The surface covered by the binder spanned neighboring helices and a loop of the target, a PA2169 family four-helix-bundle protein from Arenimonas. It mixed aromatic and aliphatic side chains with charged ones, and a 76-residue minibinder met it through its own first and third helices. All structures and outcomes here were model predictions, so experiments might tell a different story.

Target sequence: MTRPSATLNELVEALNDGIAFFGLAAERSTSAAHIELFQRVRHLKETIAADLRAEVARNGDEPAGHGSWLGSFRQSYADLRARLASDSEASFIAALEEQEDRIVAAFRDATAQDQPQRVRELAASYLPEVEQMHDSLRALQRTTGR

Starting binder sequence: MSEEERRRRAVAELRSDLRELEAEAAGLGASEEAREILRRMERKIERLEAGEEEVDTVYDSFRSDLVFLFDLLYGN

Predicted starting complex, target first:
């Protein structure tokens, strides 16, 4: 049985990687509309991550360890880079959308009946917003020519 | 573990990480922009050591700095 804090920490780690990547996307973009969307995604992720970290702390558990974080982040960055087809914003948006696909799936999995009740409740409470932001990113991807 | 112990451990780990990143950047002929990011990261470690920042906040902030650094070092 997966401990509630292990599942929550996994979600926090994925959200934190995304916060950094959408920050880069916002910095590189010249479109005010695109920047606004990227910042909304970052803000949502920051809010969710803070709530999930607070739940880990309430359980009396240690938040995700930071001791190998640099290696983990290098891998996440390398994975993002490997998905880029070109140097364009459209290619970057496509790579971000694929990563968001995985995050949506992780939240859906966290609502599964075999998860502890508190994990299911937290994931379910945020899933509509996570799905809405994913849909917004998919719409952006379609307009920028995947 | 006490919050003070978490802080001391985080400072040591982040300094080691920063030294690794500085060496990596130097080996690649880092731009002034990349060096400024590294200096900013060092200032964050200093604030953490002084008790002016929380451990998790600094690690999250480092992650943001890292993506910009890597984009400068390895991006187009």
């Amino acid at each position: 049985m997966t401990r509630p804090s292990a599942t929550l920490n996994e979600l926090v780690e994925a959200l934190n990687d995304g916060i950094a990547f959408f920050g880069l996307a916002a910095e590189r973009s010249t479109s005010a509309a695109h920047i606004e969307l990227f910042q909304r995604v970052r803000h949502l992720k920051e809010t969710i991550a803070a709530d999930l970290r607070a739940e880990v702390a309430r359980n009396g558990d240690e938040p995700a360890g930071h001791g190998s974080w640099l290696g983990s982040f290098r891998q996440s960055y390398a994975d993002l880079r490997a998905r880029l087809a070109s140097d364009s914003e459209a290619s970057f948006i496509a790579a971000l959308e694929e990563q968001e696909d995985r995050i949506v799936a992780a939240f859906r999995d966290a609502t599964a009946q075999d998860q502890p009740q508190r994990v299911r409740e937290l994931a379910a409470s945020y899933l509509p917003e996570v799905e809405q932001m994913h849909d917004s990113l998919r719409a952006l991807q379609r307009t920028t020519g995947r | 573990m006490s919050e003070e112990e978490r802080r001391r451990r985080a400072v040591a780990e982040l300094r080691s990480d920063l030294r690794e990143l500085e060496a990596e950047a130097a080996g690649l002929g880092a731009s002034e922009e990349a060096r400024e990011i590294l200096r900013r990261m060092e200032r964050k470690i200093e604030r953490l050591e002084a008790g002016e920042e929380e451990v998790d906040t600094v690690y999250d902030s480092f992650r943001s700095d890292l993506v910009f650094l890597f984009d400068l070092l390895y991006g187009n």

Substitutions always refer to the binder, and each trial was built on the current lead, the best design up to that point.

## Trial 1

The substitutions p.Phe62Ala + p.Leu66Ala + p.Phe68Leu all lay in helix 3. Phe62 had rested on target Trp69, Leu66 on target Trp69, Leu70 and Phe73, and Phe68 on target Gly23, Leu24 and Glu27.

The variant was predicted to bind better and became the current lead. Both alanines still touched target Trp69, Ala66 also kept target Phe73, and Leu68 retained only target Glu27. Binder Tyr59 and Arg63 gained hydrogen bonds to the backbone of the target loop. Less bulk may have let the helix settle differently, though no single substitution could be credited.

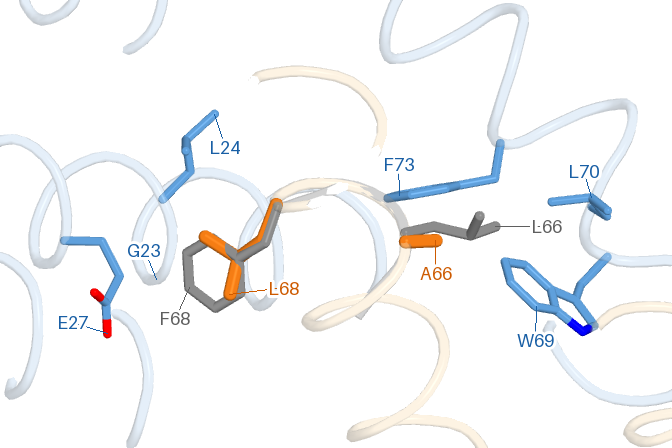
Close-up of p.Leu66Ala + p.Phe68Leu, with old side chains gray, new ones orange and target residues, including Leu24, Glu27, Trp69 and Phe73, blue. In every panel, a dashed line is a polar contact in that particular model; the text follows the consensus of the predictions, so the two can differ.

## Trial 2

In p.Glu54Asp + p.Leu68Phe, the loop residue Glu54 had made no lasting target contact, while Leu68 had touched target Glu27.

Predicted binding was essentially unchanged, and the current lead stayed. Asp54 remained clear of the target, and Phe68 recovered target Gly23 and Leu24. Position 68 apparently accepted either hydrophobic residue, which suggested that the earlier gain owed more to the alanines.

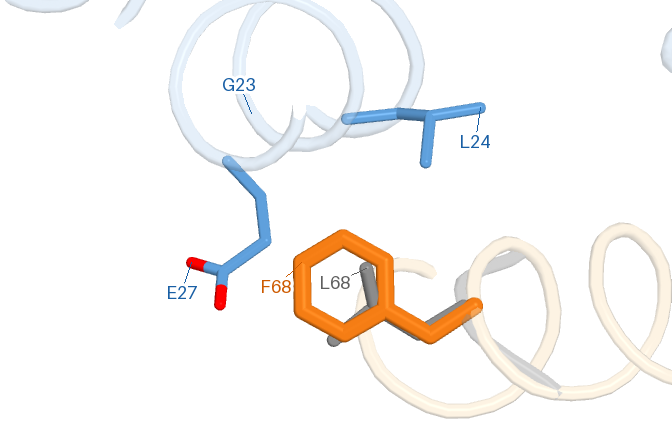
Position 68 with p.Leu68Phe, beside target Gly23, Leu24 and Glu27.

## Trial 3

The pair p.Leu21Phe + p.Phe70Asp altered both contacting helices. Leu21 in helix 1 had touched target Leu70, and Phe70 in helix 3 had lain against target Phe73, Arg74 and Tyr77.

This design was expected to be a far weaker binder and was dropped. It had no reliable bound arrangement. Burying a carboxylate among aromatic rings was probably costly, although the larger residue at 21 could also have interfered.

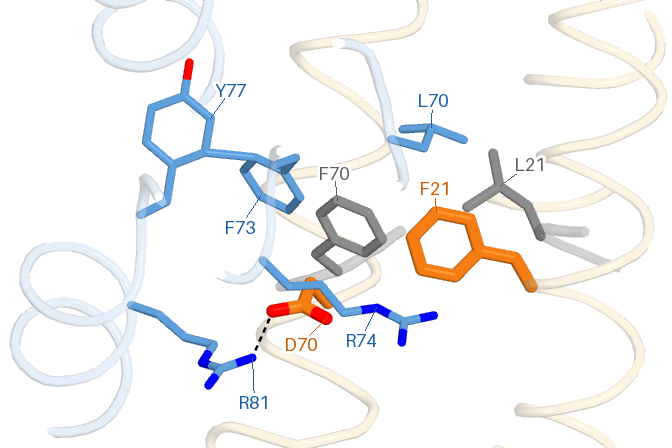
The substitutions p.Leu21Phe + p.Phe70Asp near target Leu70, Phe73, Arg74 and Tyr77.

## Trial 4

Next came p.Asp60Ile + p.Val67Ala in helix 3. Asp60 had sat near the like charge of target Glu46, and Val67 had contacted target Ala20, Phe21, Leu24, Phe73 and Tyr77.

The change was computed to be favorable and was carried forward. Ile60 touched target Ile19, Ala67 kept only target Phe73, and binder Arg63 gained a salt bridge to target Glu13. Relief of charge repulsion, a less crowded fit at 67, or both could have outweighed the lost packing.

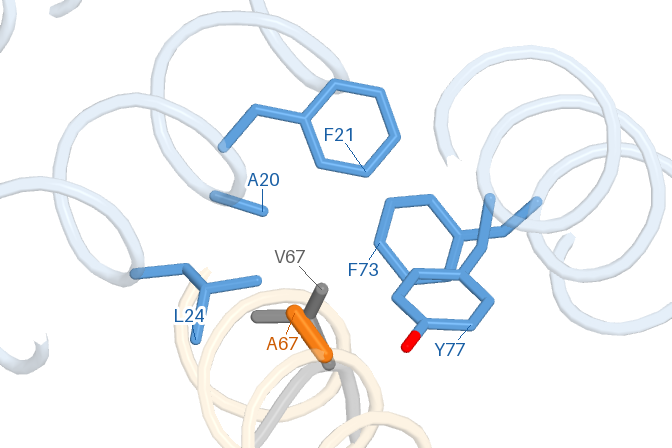
The site of p.Val67Ala among target Ala20, Phe21, Leu24, Phe73 and Tyr77.

## Trial 5

This trial combined p.Ala62Leu + p.Arg63Trp. Ala62 had touched target Trp69. Arg63 had paired with target Glu13, hydrogen-bonded to the backbone of target Gly65, and lain along target Asn16, Trp69 and Phe73.

By the score the variant was about level with the current lead, which was retained. Leu62 still met target Trp69. Trp63 hydrogen-bonded to the backbone of target Asn16 and extended its packing to target Ser72 and Ser76. The broad indole ring may have compensated for the missing salt bridge.

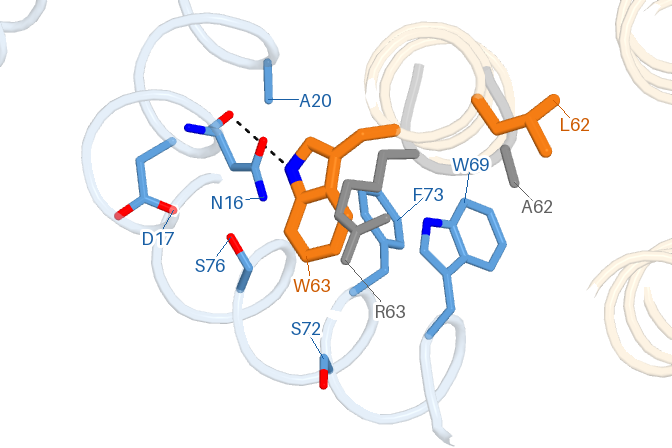
A view of p.Ala62Leu + p.Arg63Trp with target Asn16, Trp69, Ser72, Phe73 and Ser76.

## Trial 6

The substitutions p.Phe70Val + p.Asp71Glu changed neighbors late in helix 3. Phe70 had covered target Phe73, Arg74 and Tyr77. Asp71 had touched target Leu24, formed a salt bridge with target Arg28 and hydrogen-bonded to target Tyr77.

The variant was predicted to bind far worse and was discarded. Its placement on the target was uncertain. Valine probably could not fill the ring's space, and glutamate, despite keeping the charge, may have been too long.

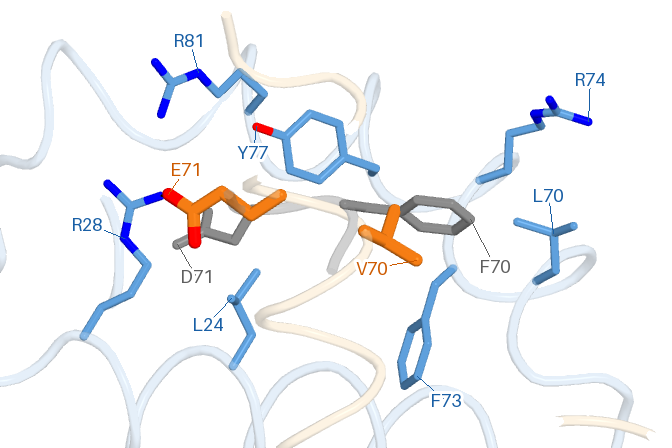
The pair p.Phe70Val + p.Asp71Glu facing target Leu24, Arg28, Phe73 and Tyr77.

## Trial 7

With p.Phe70Val + p.Asp71Leu, the same positions changed: the ring against target Phe73, Arg74 and Tyr77, and the carboxylate paired with target Arg28.

The result was far inferior by the score, leaving the current lead in place. Again no dependable complex emerged. Since both an acidic and a hydrophobic residue at 71 had fared badly, the shared valine was the simplest suspect, though a specific need for Asp71 remained possible.

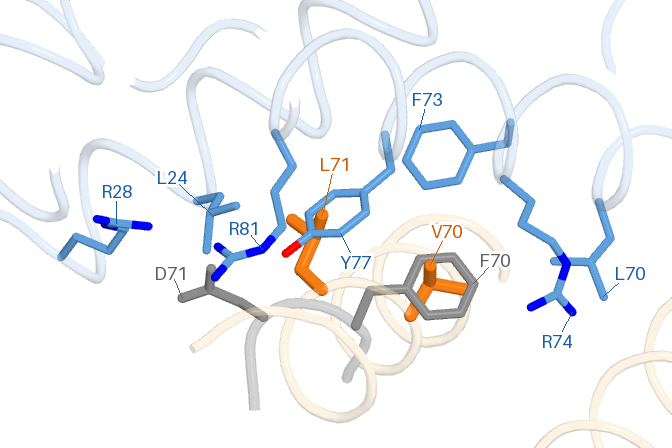
The variant p.Phe70Val + p.Asp71Leu laid onto the earlier design's pose, near target Leu24, Arg28, Phe73 and Tyr77.

## Trial 8

In p.Glu13Asn + p.Asp56Tyr, Glu13 of helix 1 had hydrogen-bonded to the backbone of target Gly67. Asp56 of helix 3 had formed a salt bridge with target Arg53 and a hydrogen bond with target His66.

This design was expected to be a stronger binder and became the current lead. Asn13 bonded to the backbone of target His66 and touched target Gly67 and Ser68. Tyr56 lay against target Arg53 and Gly65 and hydrogen-bonded to target Asn16. Binder Met1 and Arg6 also engaged target Glu62. Neutral residues that could both pack and hydrogen-bond seemed to suit this region, but their contributions were not separated.

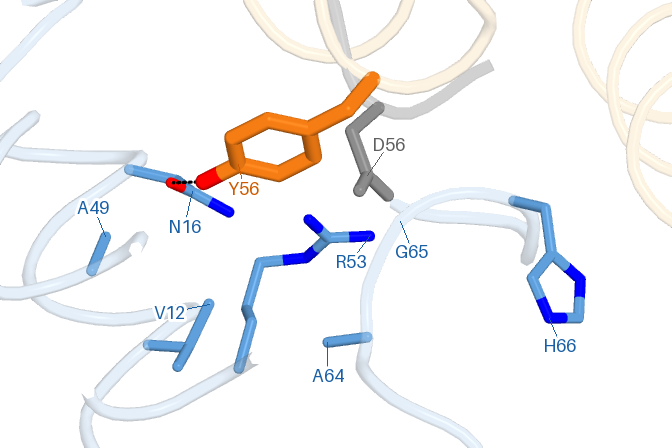
The site of p.Asp56Tyr, with target Asn16, Arg53, Gly65 and His66.

## Trial 9

The substitutions p.Val55Lys + p.Tyr74Thr lay at opposite ends of helix 3. Val55 had touched target His66, and Tyr74 had a backbone hydrogen bond with target Arg81.

They were computed to be strongly unfavorable and were not kept. The binder could not be placed with confidence. Lysine may have fitted poorly against the histidine, or threonine, a weak helix former, may have loosened the helix end.

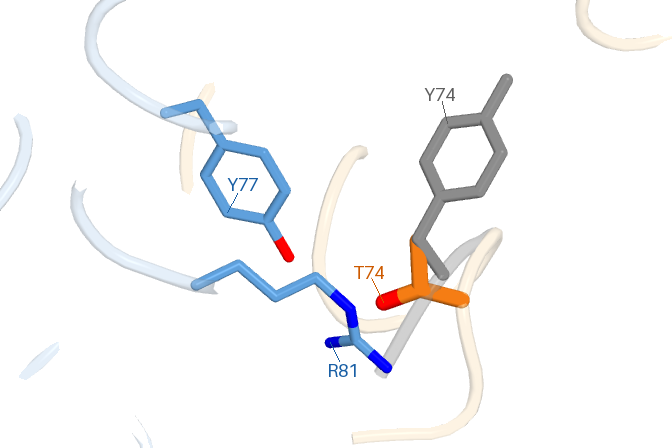
The substitution p.Tyr74Thr near target Tyr77 and Arg81, with the variant laid onto the earlier design's pose.

## Trial 10

Here the change was p.Arg9Asn + p.Tyr59Gln. Arg9 in helix 1 had only grazed target His66. Tyr59 had hydrogen-bonded to target Glu13 and nestled against target Gly65, His66 and Trp69.

The variant was predicted to bind much worse and was set aside. Asn9 made no persistent contact, Gln59 held only target His66, and binder Met1 and Ala10 lost their target contacts. Glutamine probably could not replace the ring's broad packing, but asparagine might also have disturbed helix 1.

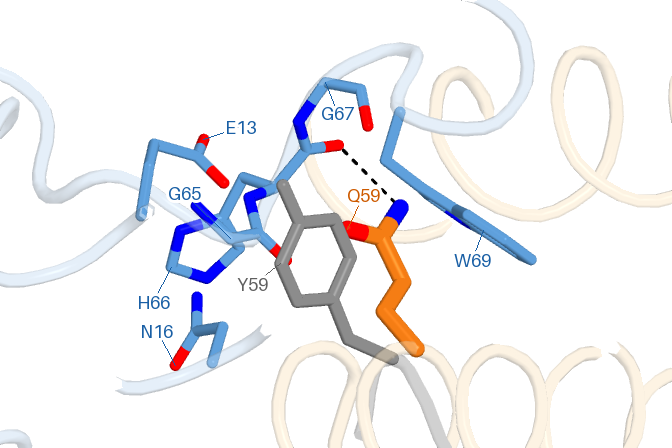
Position 59 with p.Tyr59Gln, beside target Glu13, Gly65, His66 and Trp69.

## Trial 11

The pair p.Val55Phe + p.Arg63Gly replaced the valine on target His66 and a central arginine. Arg63 had formed salt bridges with target Glu13 and Asp17 while lying along target Asn16, Ala20, Trp69 and Phe73.

By the score this design was far inferior, and it was dropped. No trustworthy binding mode was found. Glycine removed the whole side chain and probably destabilized the helix, while phenylalanine may have crowded the target loop.

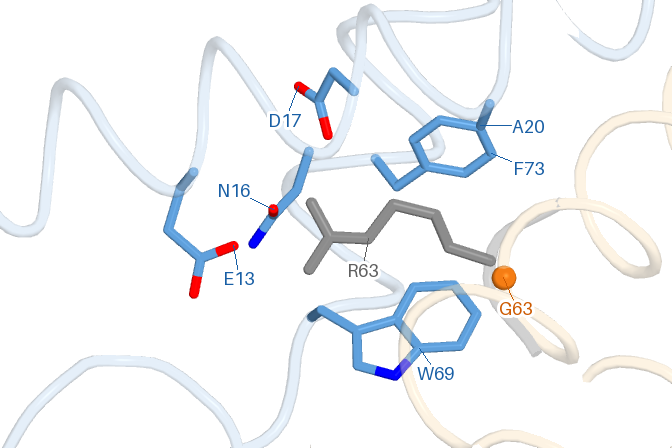
The substitution p.Arg63Gly, laid onto the earlier design's pose, with target Glu13, Asp17, Trp69 and Phe73.

## Trial 12

This trial joined p.Arg9Asn + p.Asp17Glu + p.Phe70Val. Arg9 had brushed target His66, binder Asp17 had touched target Leu70, and Phe70 had contacted target Leu70, Phe73, Arg74 and Tyr77.

The combination was computed to be highly unfavorable and was discarded. Its docking was unresolved, as in every variant lacking Phe70. That pattern pointed to the ring, although it was never replaced alone.

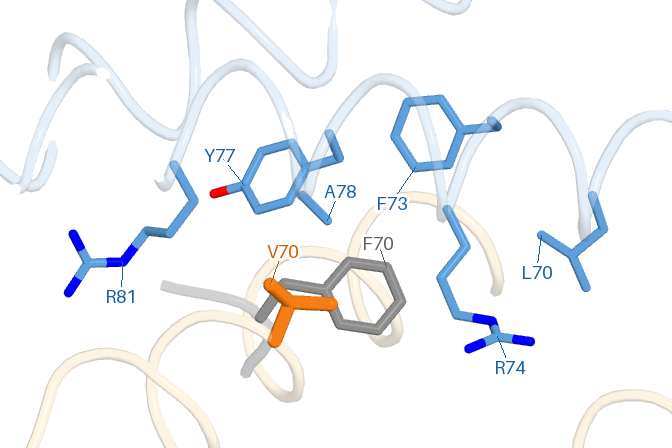
A view of p.Phe70Val against target Leu70, Phe73, Arg74 and Tyr77.

## Trial 13

Both substitutions in p.Ala10Asp + p.Glu24Gln lay in helix 1. Ala10 had touched target His66, and Glu24 had formed a salt bridge with target Arg74.

The variant was expected to be a weaker binder, so the current lead stood. Asp10 sat close to target Glu62, Gln24 kept a hydrogen bond to target Arg74, and binder Asn13 lost its bond to the target loop. Charge repulsion and the loss of an ion pair were both plausible costs.

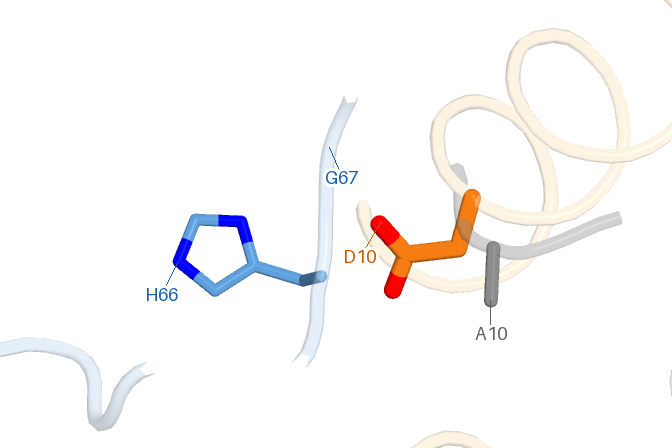
The site of p.Ala10Asp beside target His66 and Gly67.

## Trial 14

The substitutions p.Glu20Arg + p.Glu24Arg reversed two charges on helix 1. Both glutamates had paired with target Arg74, and Glu20 had also touched target Leu70.

This design was predicted to bind far worse and was not kept. It lacked a convincing bound position, probably because attraction to target Arg74 had become repulsion.

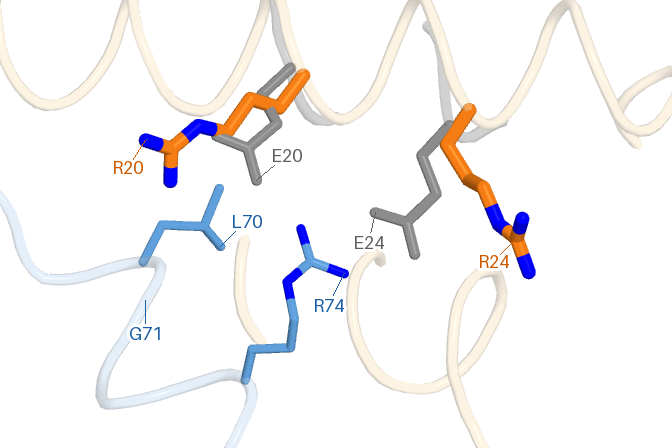
The variant p.Glu20Arg + p.Glu24Arg laid onto the earlier design's pose, near target Leu70, Gly71 and Arg74.

## Trial 15

In p.Asp17Arg + p.Leu21Gly + p.Asp56's successor Tyr56 changed to proline (p.Tyr56Pro), binder Asp17 and Leu21 had both touched target Leu70. Tyr56 had contacted target Asn16, Arg53 and Gly65.

The set was computed to be very unfavorable and was dropped. No well-defined complex remained. Glycine and proline both tend to disrupt helices and both removed packing surface, while arginine brought positive charge toward target Arg74, so several causes were possible.

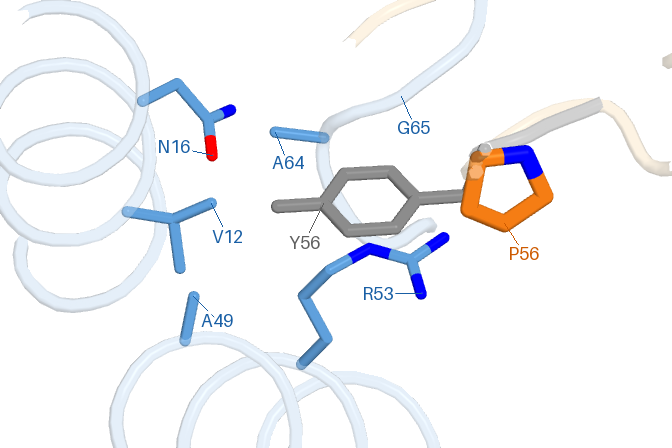
The substitution p.Tyr56Pro near target Asn16, Arg53 and Gly65, with the variant laid onto the earlier design's pose.

## Trial 16

The pair p.Arg9Asn + p.Arg63Phe replaced the arginine skimming target His66 and the one paired with target Glu13 and Asp17.

The variant was far inferior by the score and was not adopted. Asn9 had no stable partner, and Phe63 touched target Asn16, Trp69 and Phe73 without any polar bond. Tryptophan, tolerated earlier, had at least supplied a hydrogen bond. However, binder Met1 and Ala10 lost their contacts just as in trial 10, so the shared Asn9 may have been partly responsible.

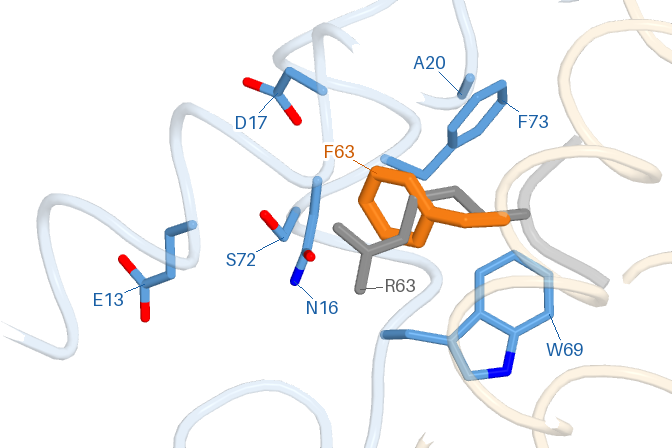
Position 63 with p.Arg63Phe, among target Glu13, Asn16, Asp17, Trp69 and Phe73.

## What the target favored

The best design came from trial 8 and carried p.Glu13Asn + p.Asp56Tyr + p.Asp60Ile + p.Phe62Ala + p.Leu66Ala + p.Val67Ala + p.Phe68Leu. It was predicted to bind far better than the start, with a confidently modelled interface.

Final binder sequence: MSEEERRRRAVANLRSDLRELEAEAAGLGASEEAREILRRMERKIERLEAGEEEVYTVYISARSDAALLFDLLYGN

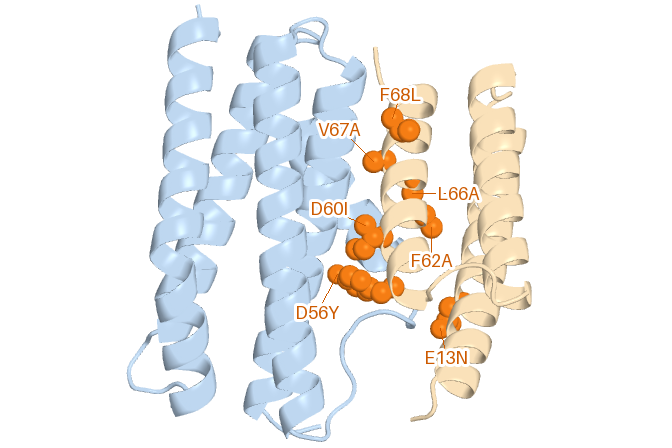
The whole final complex, with the target pale blue, the binder pale orange and side chains that differ from the start as orange spheres.

Because substitutions always came in groups, the preferences at single positions were inferences. Over target Trp69, Phe73 and Tyr77, the predictions favored an aromatic ring at binder position 70 and small residues at 66 and 67, while 62 and 68 tolerated different sizes. Position 63 appeared to need a large side chain that could both pack and hydrogen-bond, such as arginine reaching target Glu13 and Asp17.

Around the target loop, the predictions favored tyrosines at binder positions 56 and 59, Asn13, and compact nonpolar residues at 10 and 55, with a hydrophobic residue nearby at 60. They also favored keeping binder Leu21 on target Leu70, binder Glu20 and Glu24 opposite target Arg74, and binder Asp71 opposite target Arg28. They argued against acids near target Glu46 or Glu62, positive charges facing target Arg74, a small or charged residue at binder position 70, and glycine, proline or possibly Asn9 within the contacting helices.